# Shaping a nanobody against a Nitrospirota peptidase domain

The target, a peptidase S24/S26A/S26B/S26C domain-containing protein from Nitrospirota: MLLRTPPIKPERLGKANYFALRVRGDSMIGAGINEDDHVIVQQQETARNGDIVVALLGDETTVKFLRISGKELFLEAANPAYPPIPFTAKAHEPKILGRVVGLYRSIP

The starting nanobody (VHH): DVQLVESGGGLVHPGGSLRLSCAASGRTSIIKIMGWFRQAPGKDREFVAAIRWSDGSTYYADSVQGRFTISRDNDKNSVYLQMNSLKPEDTAVYYCAADSDALLVLNDEYFDYWGRGTQVTVSS

The two are predicted to dock like this:
């Protein structure tokens, strides 16, 4: 599960604002996103099926795939140890905070 | 239920303009998002533009940004798509779509309500 780091001030780059979040946990390792990576997030309220999104569920922030199955939405990990999370307006008061567009990883 | 009726399609030369309209009727109080999709022959239906009803925020596909403008008329439960600087690749059937969920998922399968579509042809 990704925990929200203290906010890095969003920076405008071209037409969009971006911020970075440090990854904590292993739910996205199947997508090549490892613990302690920083994901680069384009700040936006929109998403499409298959995007890796930063989503707010109640008071928790997570990084997952957005998946559509018929009329239903799910947040899906890239790790079989984590079950899909329903992502509906009524169930969790969900918000999309942005779309992951890149990552960086420090090499010691 | 919600019914959507498009109008304003037609034939136009490249560089020209058209204005599409979509009127909603029925249970319109449940509408949270309205917008437009388009489908060219042999292609998947793709998002064009949307407007969130609560605050009027607008969203555009990259391919139309700066050329198309979505707007609304709350009194008539209608949205409009002003299409400027039209190109042959804008040729498609344009569908009005609406949804009762405030989440901005831009995939066509997420939207509950659809019009029958209106043809736009950009040809010399």
């Amino acid at each position: 599960m990704l925990l929200r780091t203290p906010p890095i001030k969003p920076e405008r780059l071209g037409k969009a604002n971006y911020f970075a979040l440090r990854v904590r946990g292993d739910s996205m390792i199947g997508a090549g996103i490892n613990e302690d990576d920083h994901v680069i997030v384009q700040q936006q309220e929109t998403a499409r099926n298959g995007d890796i999104v930063v989503a707010l569920l109640g008071d928790e922030t997570t990084v997952k795939f957005l998946r559509i199955s018929g009329k239903e939405l799910f947040l899906e990990a890239a790790n079989p140890a984590y079950p899909p999370i329903p992502f509906t307006a009524k169930a969790h008061e969900p918000k999309i905070l942005g779309r992951v567009v890149g990552l960086y990883r420090s090499i010691p | 239920d919600v019914q959507l009726v498009e109008s304003g399609g037609g034939l136009v030369h490249p560089g020209g303009s058209l204005r599409l309209s979509c009127a909603a009727s029925g249970r319109t109080s449940i509408i949270k998002i309205m917008g437009w999709f388009r489908q060219a022959p042999g292609k998947d239906r793709e998002f064009v533009a949307a407007i969130r009803w609560s605050d009027g925020s607008t969203y555009y596909a990259d391919s139309v940004q700066g050329r198309f403008t979505i707007s609304r008329d709350n009194d008539k439960n209608s949205v409009y798509l002003q299409m400027n600087s039209l190109k042959p690749e804008d040729t498609a059937v344009y569908y009005c779509a609406a949804d009762s969920d405030a989440l901005l998922v831009l995939n066509d399968e997420y939207f509950d309500y659809w019009g029958r579509g209106t043809q736009v042809t950009v040809s010399s």

The site combines target loop residues, including E45 to N49, K71, F87 and P94, with strand residues such as L66, I68, L73 and I96. The nanobody reaches it mainly through CDR3, with help from R52 and Y59 in CDR2. Numbering runs sequentially along each chain and follows no antibody scheme.

All structures and binding outcomes here come from computation, and none has been measured. Each design is built on and compared with the current lead, initially the starting nanobody.

## 1. What does L106I do?

It is predicted to impair binding severely. The binder's L106 rests against target T46 and R48 and shares a backbone hydrogen bond with A47, whereas the isoleucine version has no reliable pose. Isoleucine branches closer to the backbone, which may crowd this close pairing of the chains.

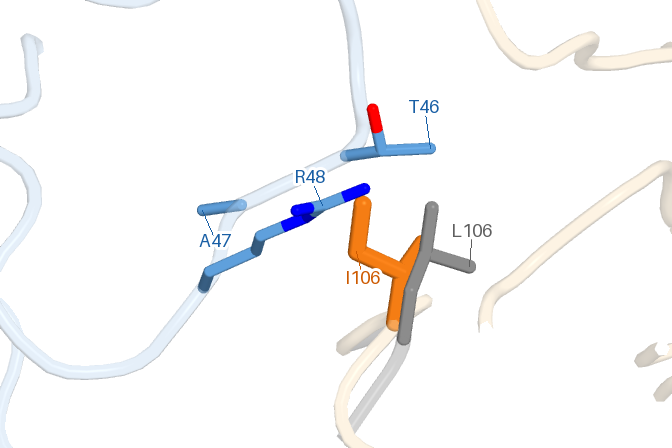
L106I beside target T46, A47 and R48, with the old side chain gray, the new one orange and target residues blue. Throughout, dashed lines are the polar contacts of just the one model drawn; the text follows the consensus of the predictions, so the two can differ.

## 2. How does D112S fare?

Predicted binding is essentially unchanged, so the lead stays. The binder's salt bridge to target K71 becomes a hydrogen bond from serine, and its L103 loses contact with target P94. A neutral polar group seems an adequate partner for this lysine.

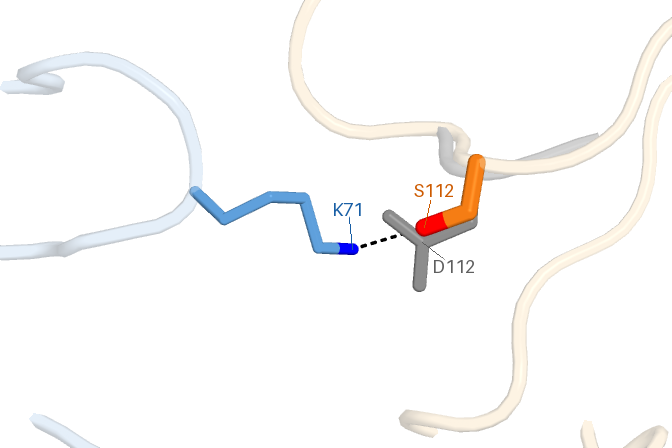
D112S with target K71.

## 3. What follows from L103I?

This design is expected to be a weaker binder. The binder's L103 lies against target F87 and P94, and with isoleucine the complex cannot be placed with confidence. Both side chains are equally large and nonpolar, so shape probably matters here.

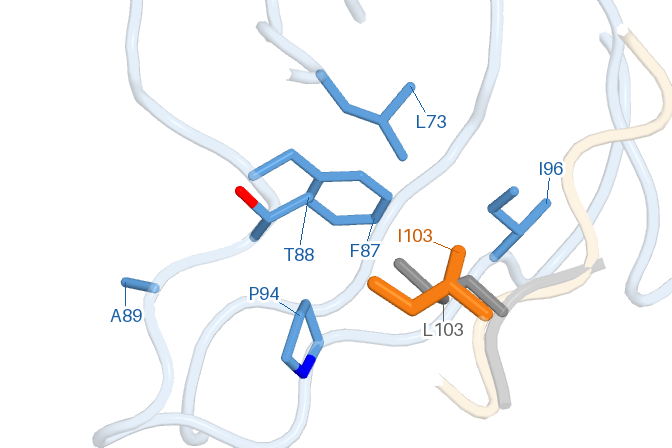
L103I among target L73, F87, P94 and I96.

## 4. What happens with Y59F + L104F?

The pair is predicted to impair binding. In the lead, the binder's Y59 touches target T46, while L104 covers E45 and T46 and forms a backbone hydrogen bond with A47. No dependable pose emerges for the new design. A rigid ring at 104 may fit poorly, but this design cannot separate the two replacements.

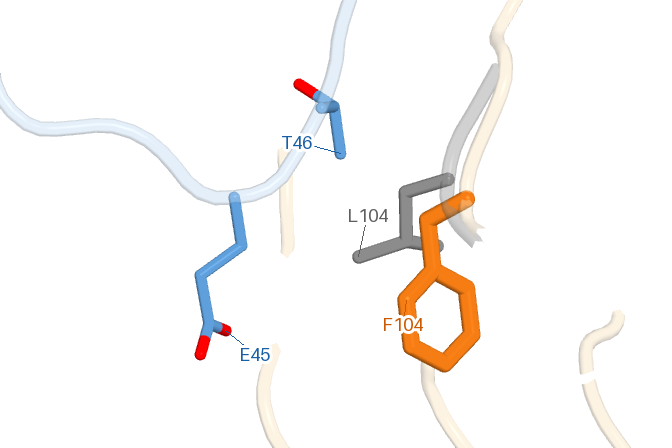
L104F beside target E45 and T46.

## 5. How does N107D compare?

N107D is predicted to improve binding and becomes the current lead. Like asparagine, the aspartate sits against target R48, N49 and I68 and hydrogen-bonds to the N49 backbone, so its contacts do not explain the gain. Plausibly, a negative charge near R48 adds attraction with almost no change of shape.

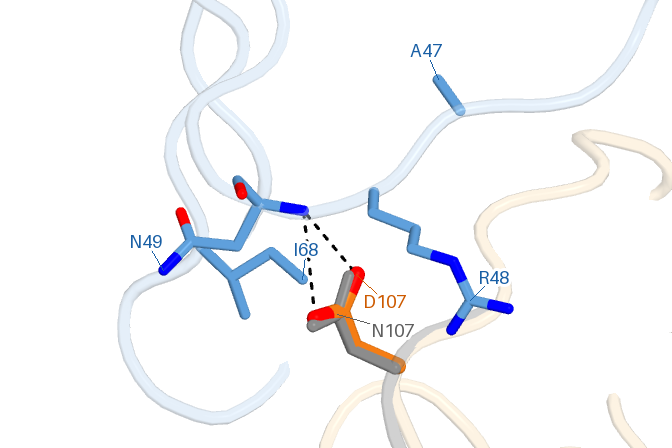
N107D with target A47, R48, N49 and I68.

## 6. What is the effect of L104I?

A weaker binder is expected. Isoleucine keeps the contact with target T46 and the backbone bond to A47, but gives up E45. The binder's L103 also loses target I96, and its V105 loses target L66. In this lead, the altered branching seems to unsettle the neighboring stretch of CDR3.

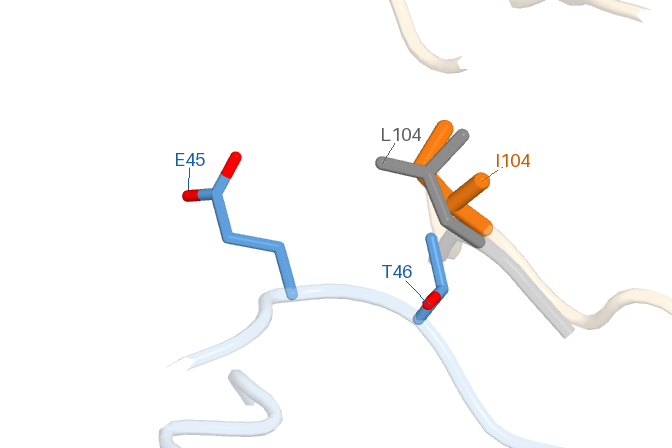
L104I next to target E45 and T46.

## 7. What comes of L103F + D107K?

Together they are predicted to impair binding greatly. The current lead sets L103 against target F87, P94, K95 and I96, and D107 against R48, N49 and I68, but the new design has no trustworthy pose. Phenylalanine may overfill the first spot, and lysine may be repelled by R48 at the second. Either or both could be responsible.

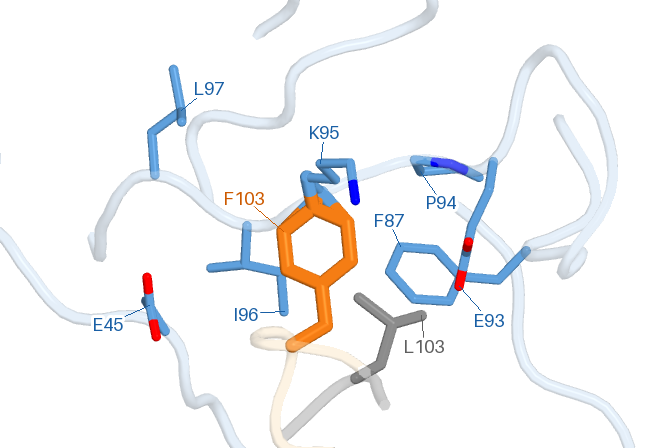
L103F among target F87, P94, K95 and I96.

## 8. How does Y59F + V105I fare?

This design is expected to be a stronger binder, and both replacements are carried forward. The binder's F59, lacking tyrosine's hydroxyl, touches target E45 as well as T46. Its I105 keeps valine's contacts with target I68 and L73, though not with L66. An extra carbon may fill that nonpolar patch better, but neither replacement can be credited alone.

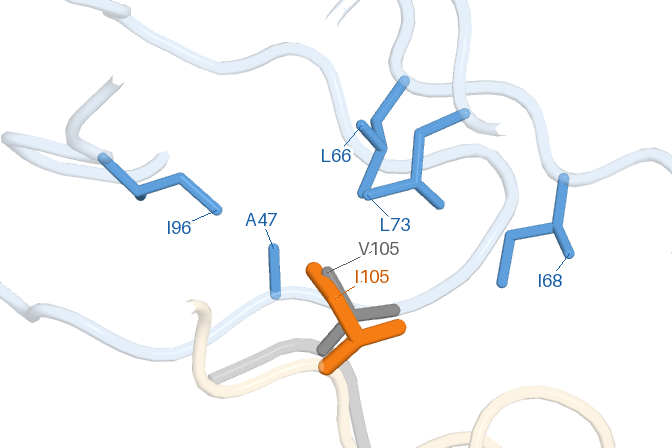
V105I with target L66, I68, L73 and I96.

## 9. What does I105S do?

Binding is predicted to be much weaker. The binder's I105 nestles against target I68 and L73, and serine leaves the pose uncertain. A small polar side chain probably leaves these strand residues uncovered while offering a hydroxyl that their side chains cannot hydrogen-bond with.

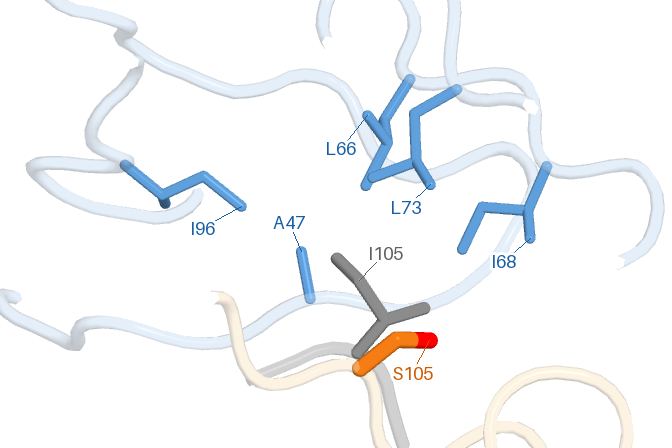
I105S facing target L66, I68, L73 and I96.

## 10. What happens with R52M + L106N?

A far weaker binder is expected. Methionine cannot make the salt bridge that the binder's R52 forms with target E45, and asparagine puts a polar amide where L106 lies on target T46 and R48. The modelled complex is too uncertain to show new contacts, and the loss cannot be divided between the replacements.

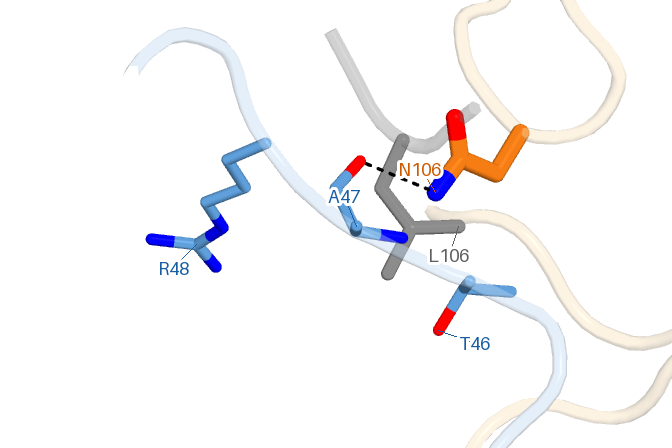
L106N beside target T46, A47 and R48.

## 11. What follows from F59H + L104N?

The combination is predicted to impair binding sharply. The binder's F59 and L104 both lean on target E45 and T46, with L104 also bonded to the A47 backbone. No convincing pose remains once both are more polar. Lost nonpolar cover over this loop is a possible cause, though this design alone cannot say which position matters.

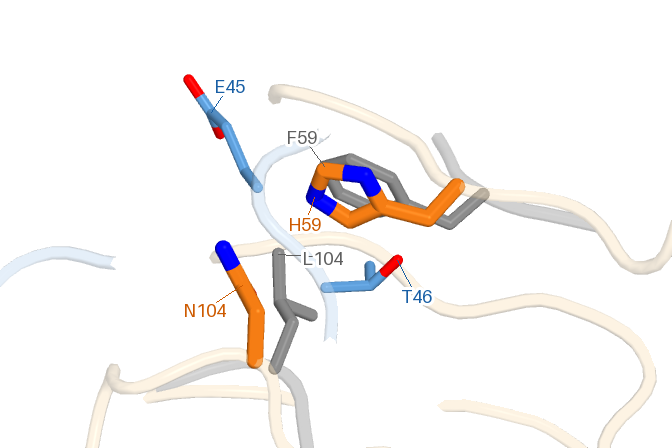
L104N + F59H around target E45 and T46.

## 12. How does L104Y compare?

It is expected to be a much weaker binder. Where the binder's leucine fits against target E45 and T46, tyrosine yields no reliable arrangement. Along with the design containing L104F, this suggests that an aromatic ring is too bulky so near the backbone bond to target A47.

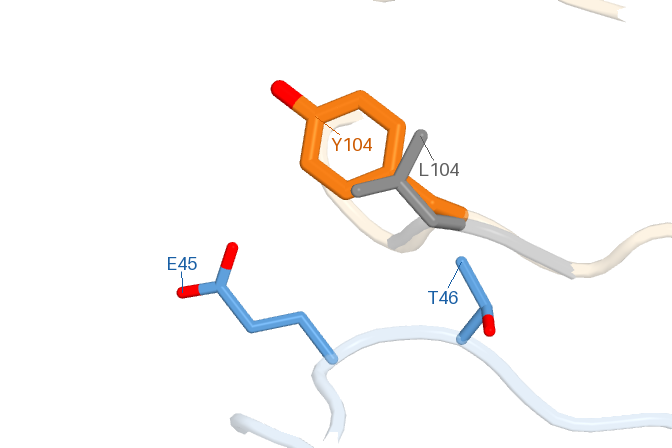
L104Y beside target E45 and T46.

## 13. What does F59H do by itself?

It is predicted to leave binding about the same, and the lead keeps F59. Histidine retains the contact with target T46 but not with E45. Since this position tolerates a polar ring, L104N is the likely cause of the large loss in design 11.

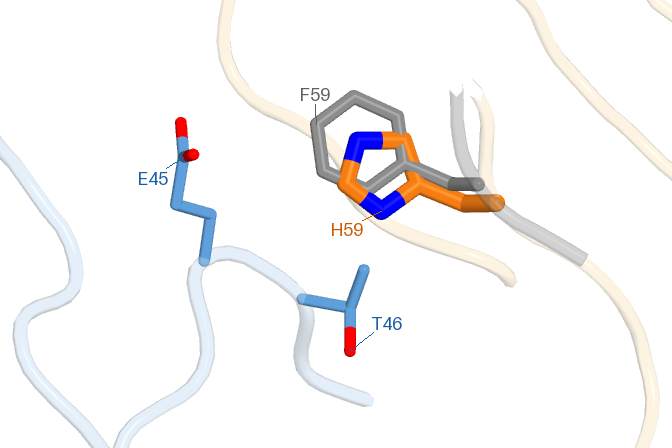
F59H next to target E45 and T46.

## 14. What comes of I105H?

The replacement is predicted to impair binding heavily. The binder's isoleucine contacts with target I68 and L73 give way to a pose that cannot be trusted. Histidine has more bulk than serine, but its flat, polar ring seems no better matched to these aliphatic side chains.

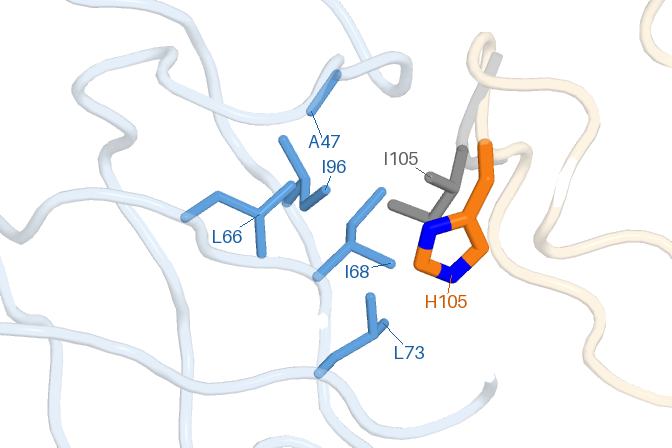
I105H laid onto the earlier design's pose, with target L66, I68, L73 and I96.

## 15. What is the effect of I105Y?

Predicted binding falls steeply. Tyrosine offers more nonpolar surface than histidine, yet it produces no dependable pose in place of the binder's I105 on target I68 and L73. Taken together, the residues tried here suggest that the patch needs a compact aliphatic side chain.

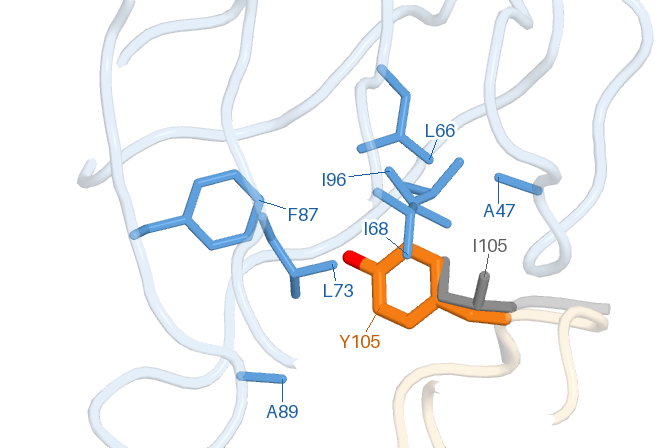
I105Y among target L66, I68, L73, F87 and I96.

## 16. How does L103G + L104I fare?

This design is expected to be a far weaker binder, and its pose is unresolved. Glycine removes the binder side chain that lies on target F87 and P94 and makes CDR3 more flexible, while isoleucine reshapes the one on E45 and T46. L104I alone kept a pose in design 6, which casts suspicion on glycine, although the lead has since changed.

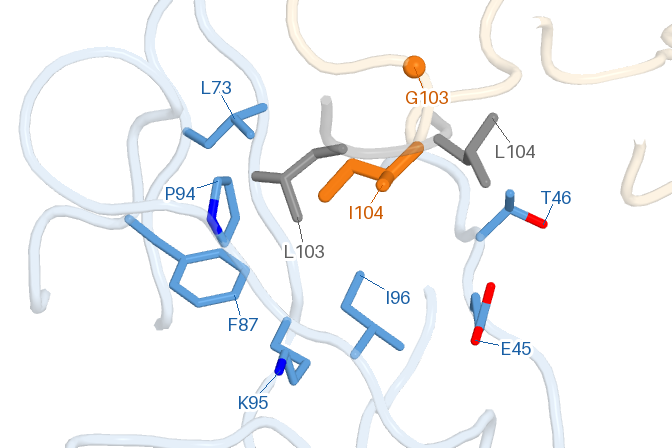
L103G + L104I with target E45, T46, F87 and P94.

## 17. What happens with L104I + F111W?

The pair is predicted to improve binding and becomes the current lead. The binder's I104 again keeps target T46 and the backbone bond to A47 while losing E45. Its F111 has no consistent target contact, and W111 only grazes target K71.

These contacts do not account for the gain. Tryptophan may support the shape of CDR3, or I104 may fit better alongside F59 and I105, both absent from design 6. Neither idea is tested separately.

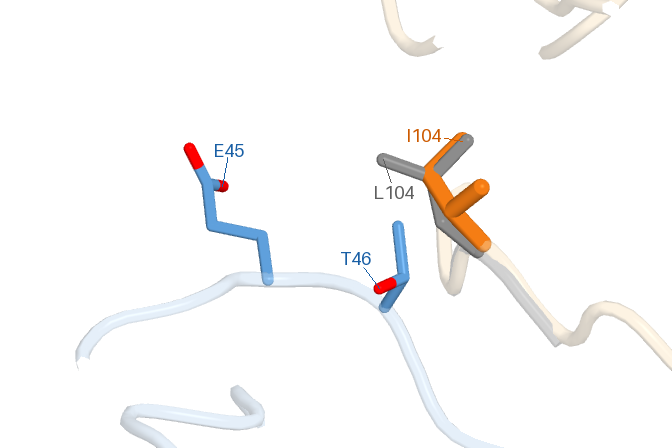
L104I beside target E45 and T46.

## 18. What follows from D101Y + W111Q?

A weaker binder is expected. The binder's D101 only brushes target A89, whereas tyrosine settles on T88 and K90. Q111 replaces tryptophan's glancing touch on target K71 with a backbone hydrogen bond, and the binder's L103 gains target K95.

However, the binder's E109 loses target I68, and its D112 loses the salt bridge to K71. The new contacts may come at the price of a shifted CDR3, with neither replacement identifiable as the cause.

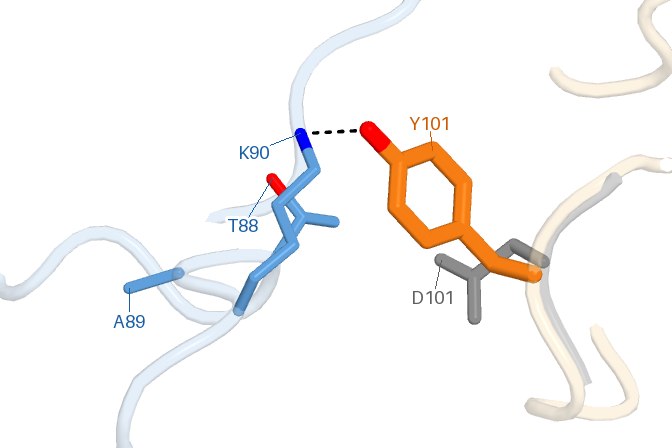
D101Y with target T88, A89 and K90.

## 19. What does D112S do in this lead?

No real change in binding is predicted, so D112 stays. The binder's aspartate lies against target K71 and forms a salt bridge with it, while serine makes only faint contact. As in design 2, that charge pair appears to contribute little.

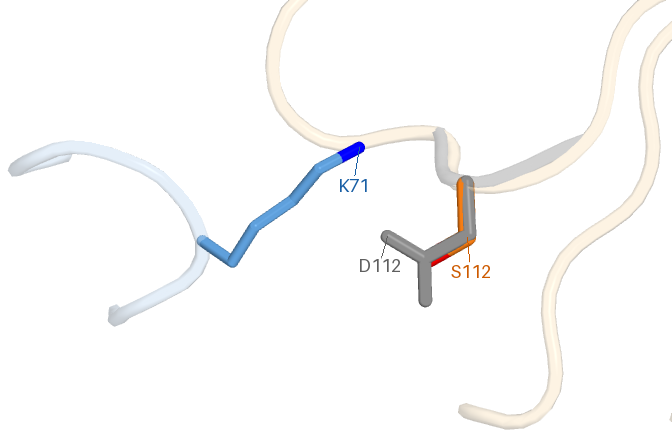
D112S beside target K71.

## Which design comes out on top?

Design 17 is the best overall, carrying Y59F + L104I + V105I + N107D + F111W. It is expected to be a much stronger binder than the starting nanobody, and its interface is modelled with confidence.

Its sequence: DVQLVESGGGLVHPGGSLRLSCAASGRTSIIKIMGWFRQAPGKDREFVAAIRWSDGSTFYADSVQGRFTISRDNDKNSVYLQMNSLKPEDTAVYYCAADSDALIILDDEYWDYWGRGTQVTVSS

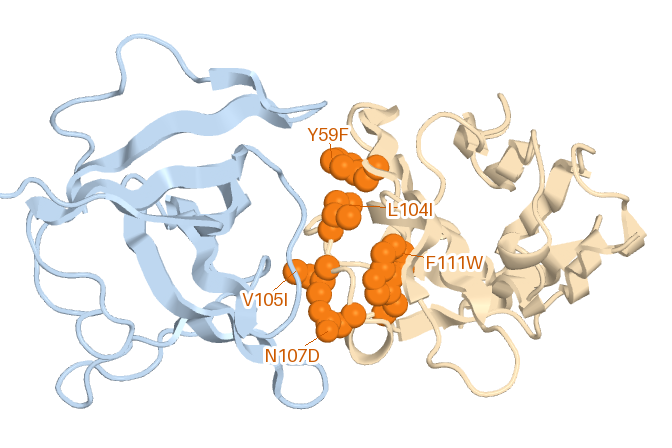
The whole final complex, with the target pale blue, the binder pale orange and side chains that differ from the start as orange spheres.

## What does this target want from a binder?

The predictions favor an aliphatic run at binder positions 103 to 106, with 104 and 106 hydrogen-bonded backbone to backbone with target A47. Leucine is preferred at 103, against target F87, P94 and I96, and at 106, against T46 and R48. Even isoleucine fares worse at both. Position 104, on target T46, takes leucine or, in the right setting, isoleucine. Position 105 suits isoleucine or valine, facing the nonpolar patch around target L73.

Around this core, the predictions favor aspartate at binder position 107, near target R48 and N49. The best design also retains R52 paired with target E45, E109 on target I68, and Y110 on target K71 and L73, though none is tested alone. Its W111 is favored only as part of a pair. There is more freedom at binder position 59, which accepts phenylalanine or histidine, and at 112, which accepts aspartate or serine.

The predictions argue against aromatic, polar or very small residues within the aliphatic run, and tentatively against a positive charge at 107. They favor a close fit in the core over extra contacts at its edges.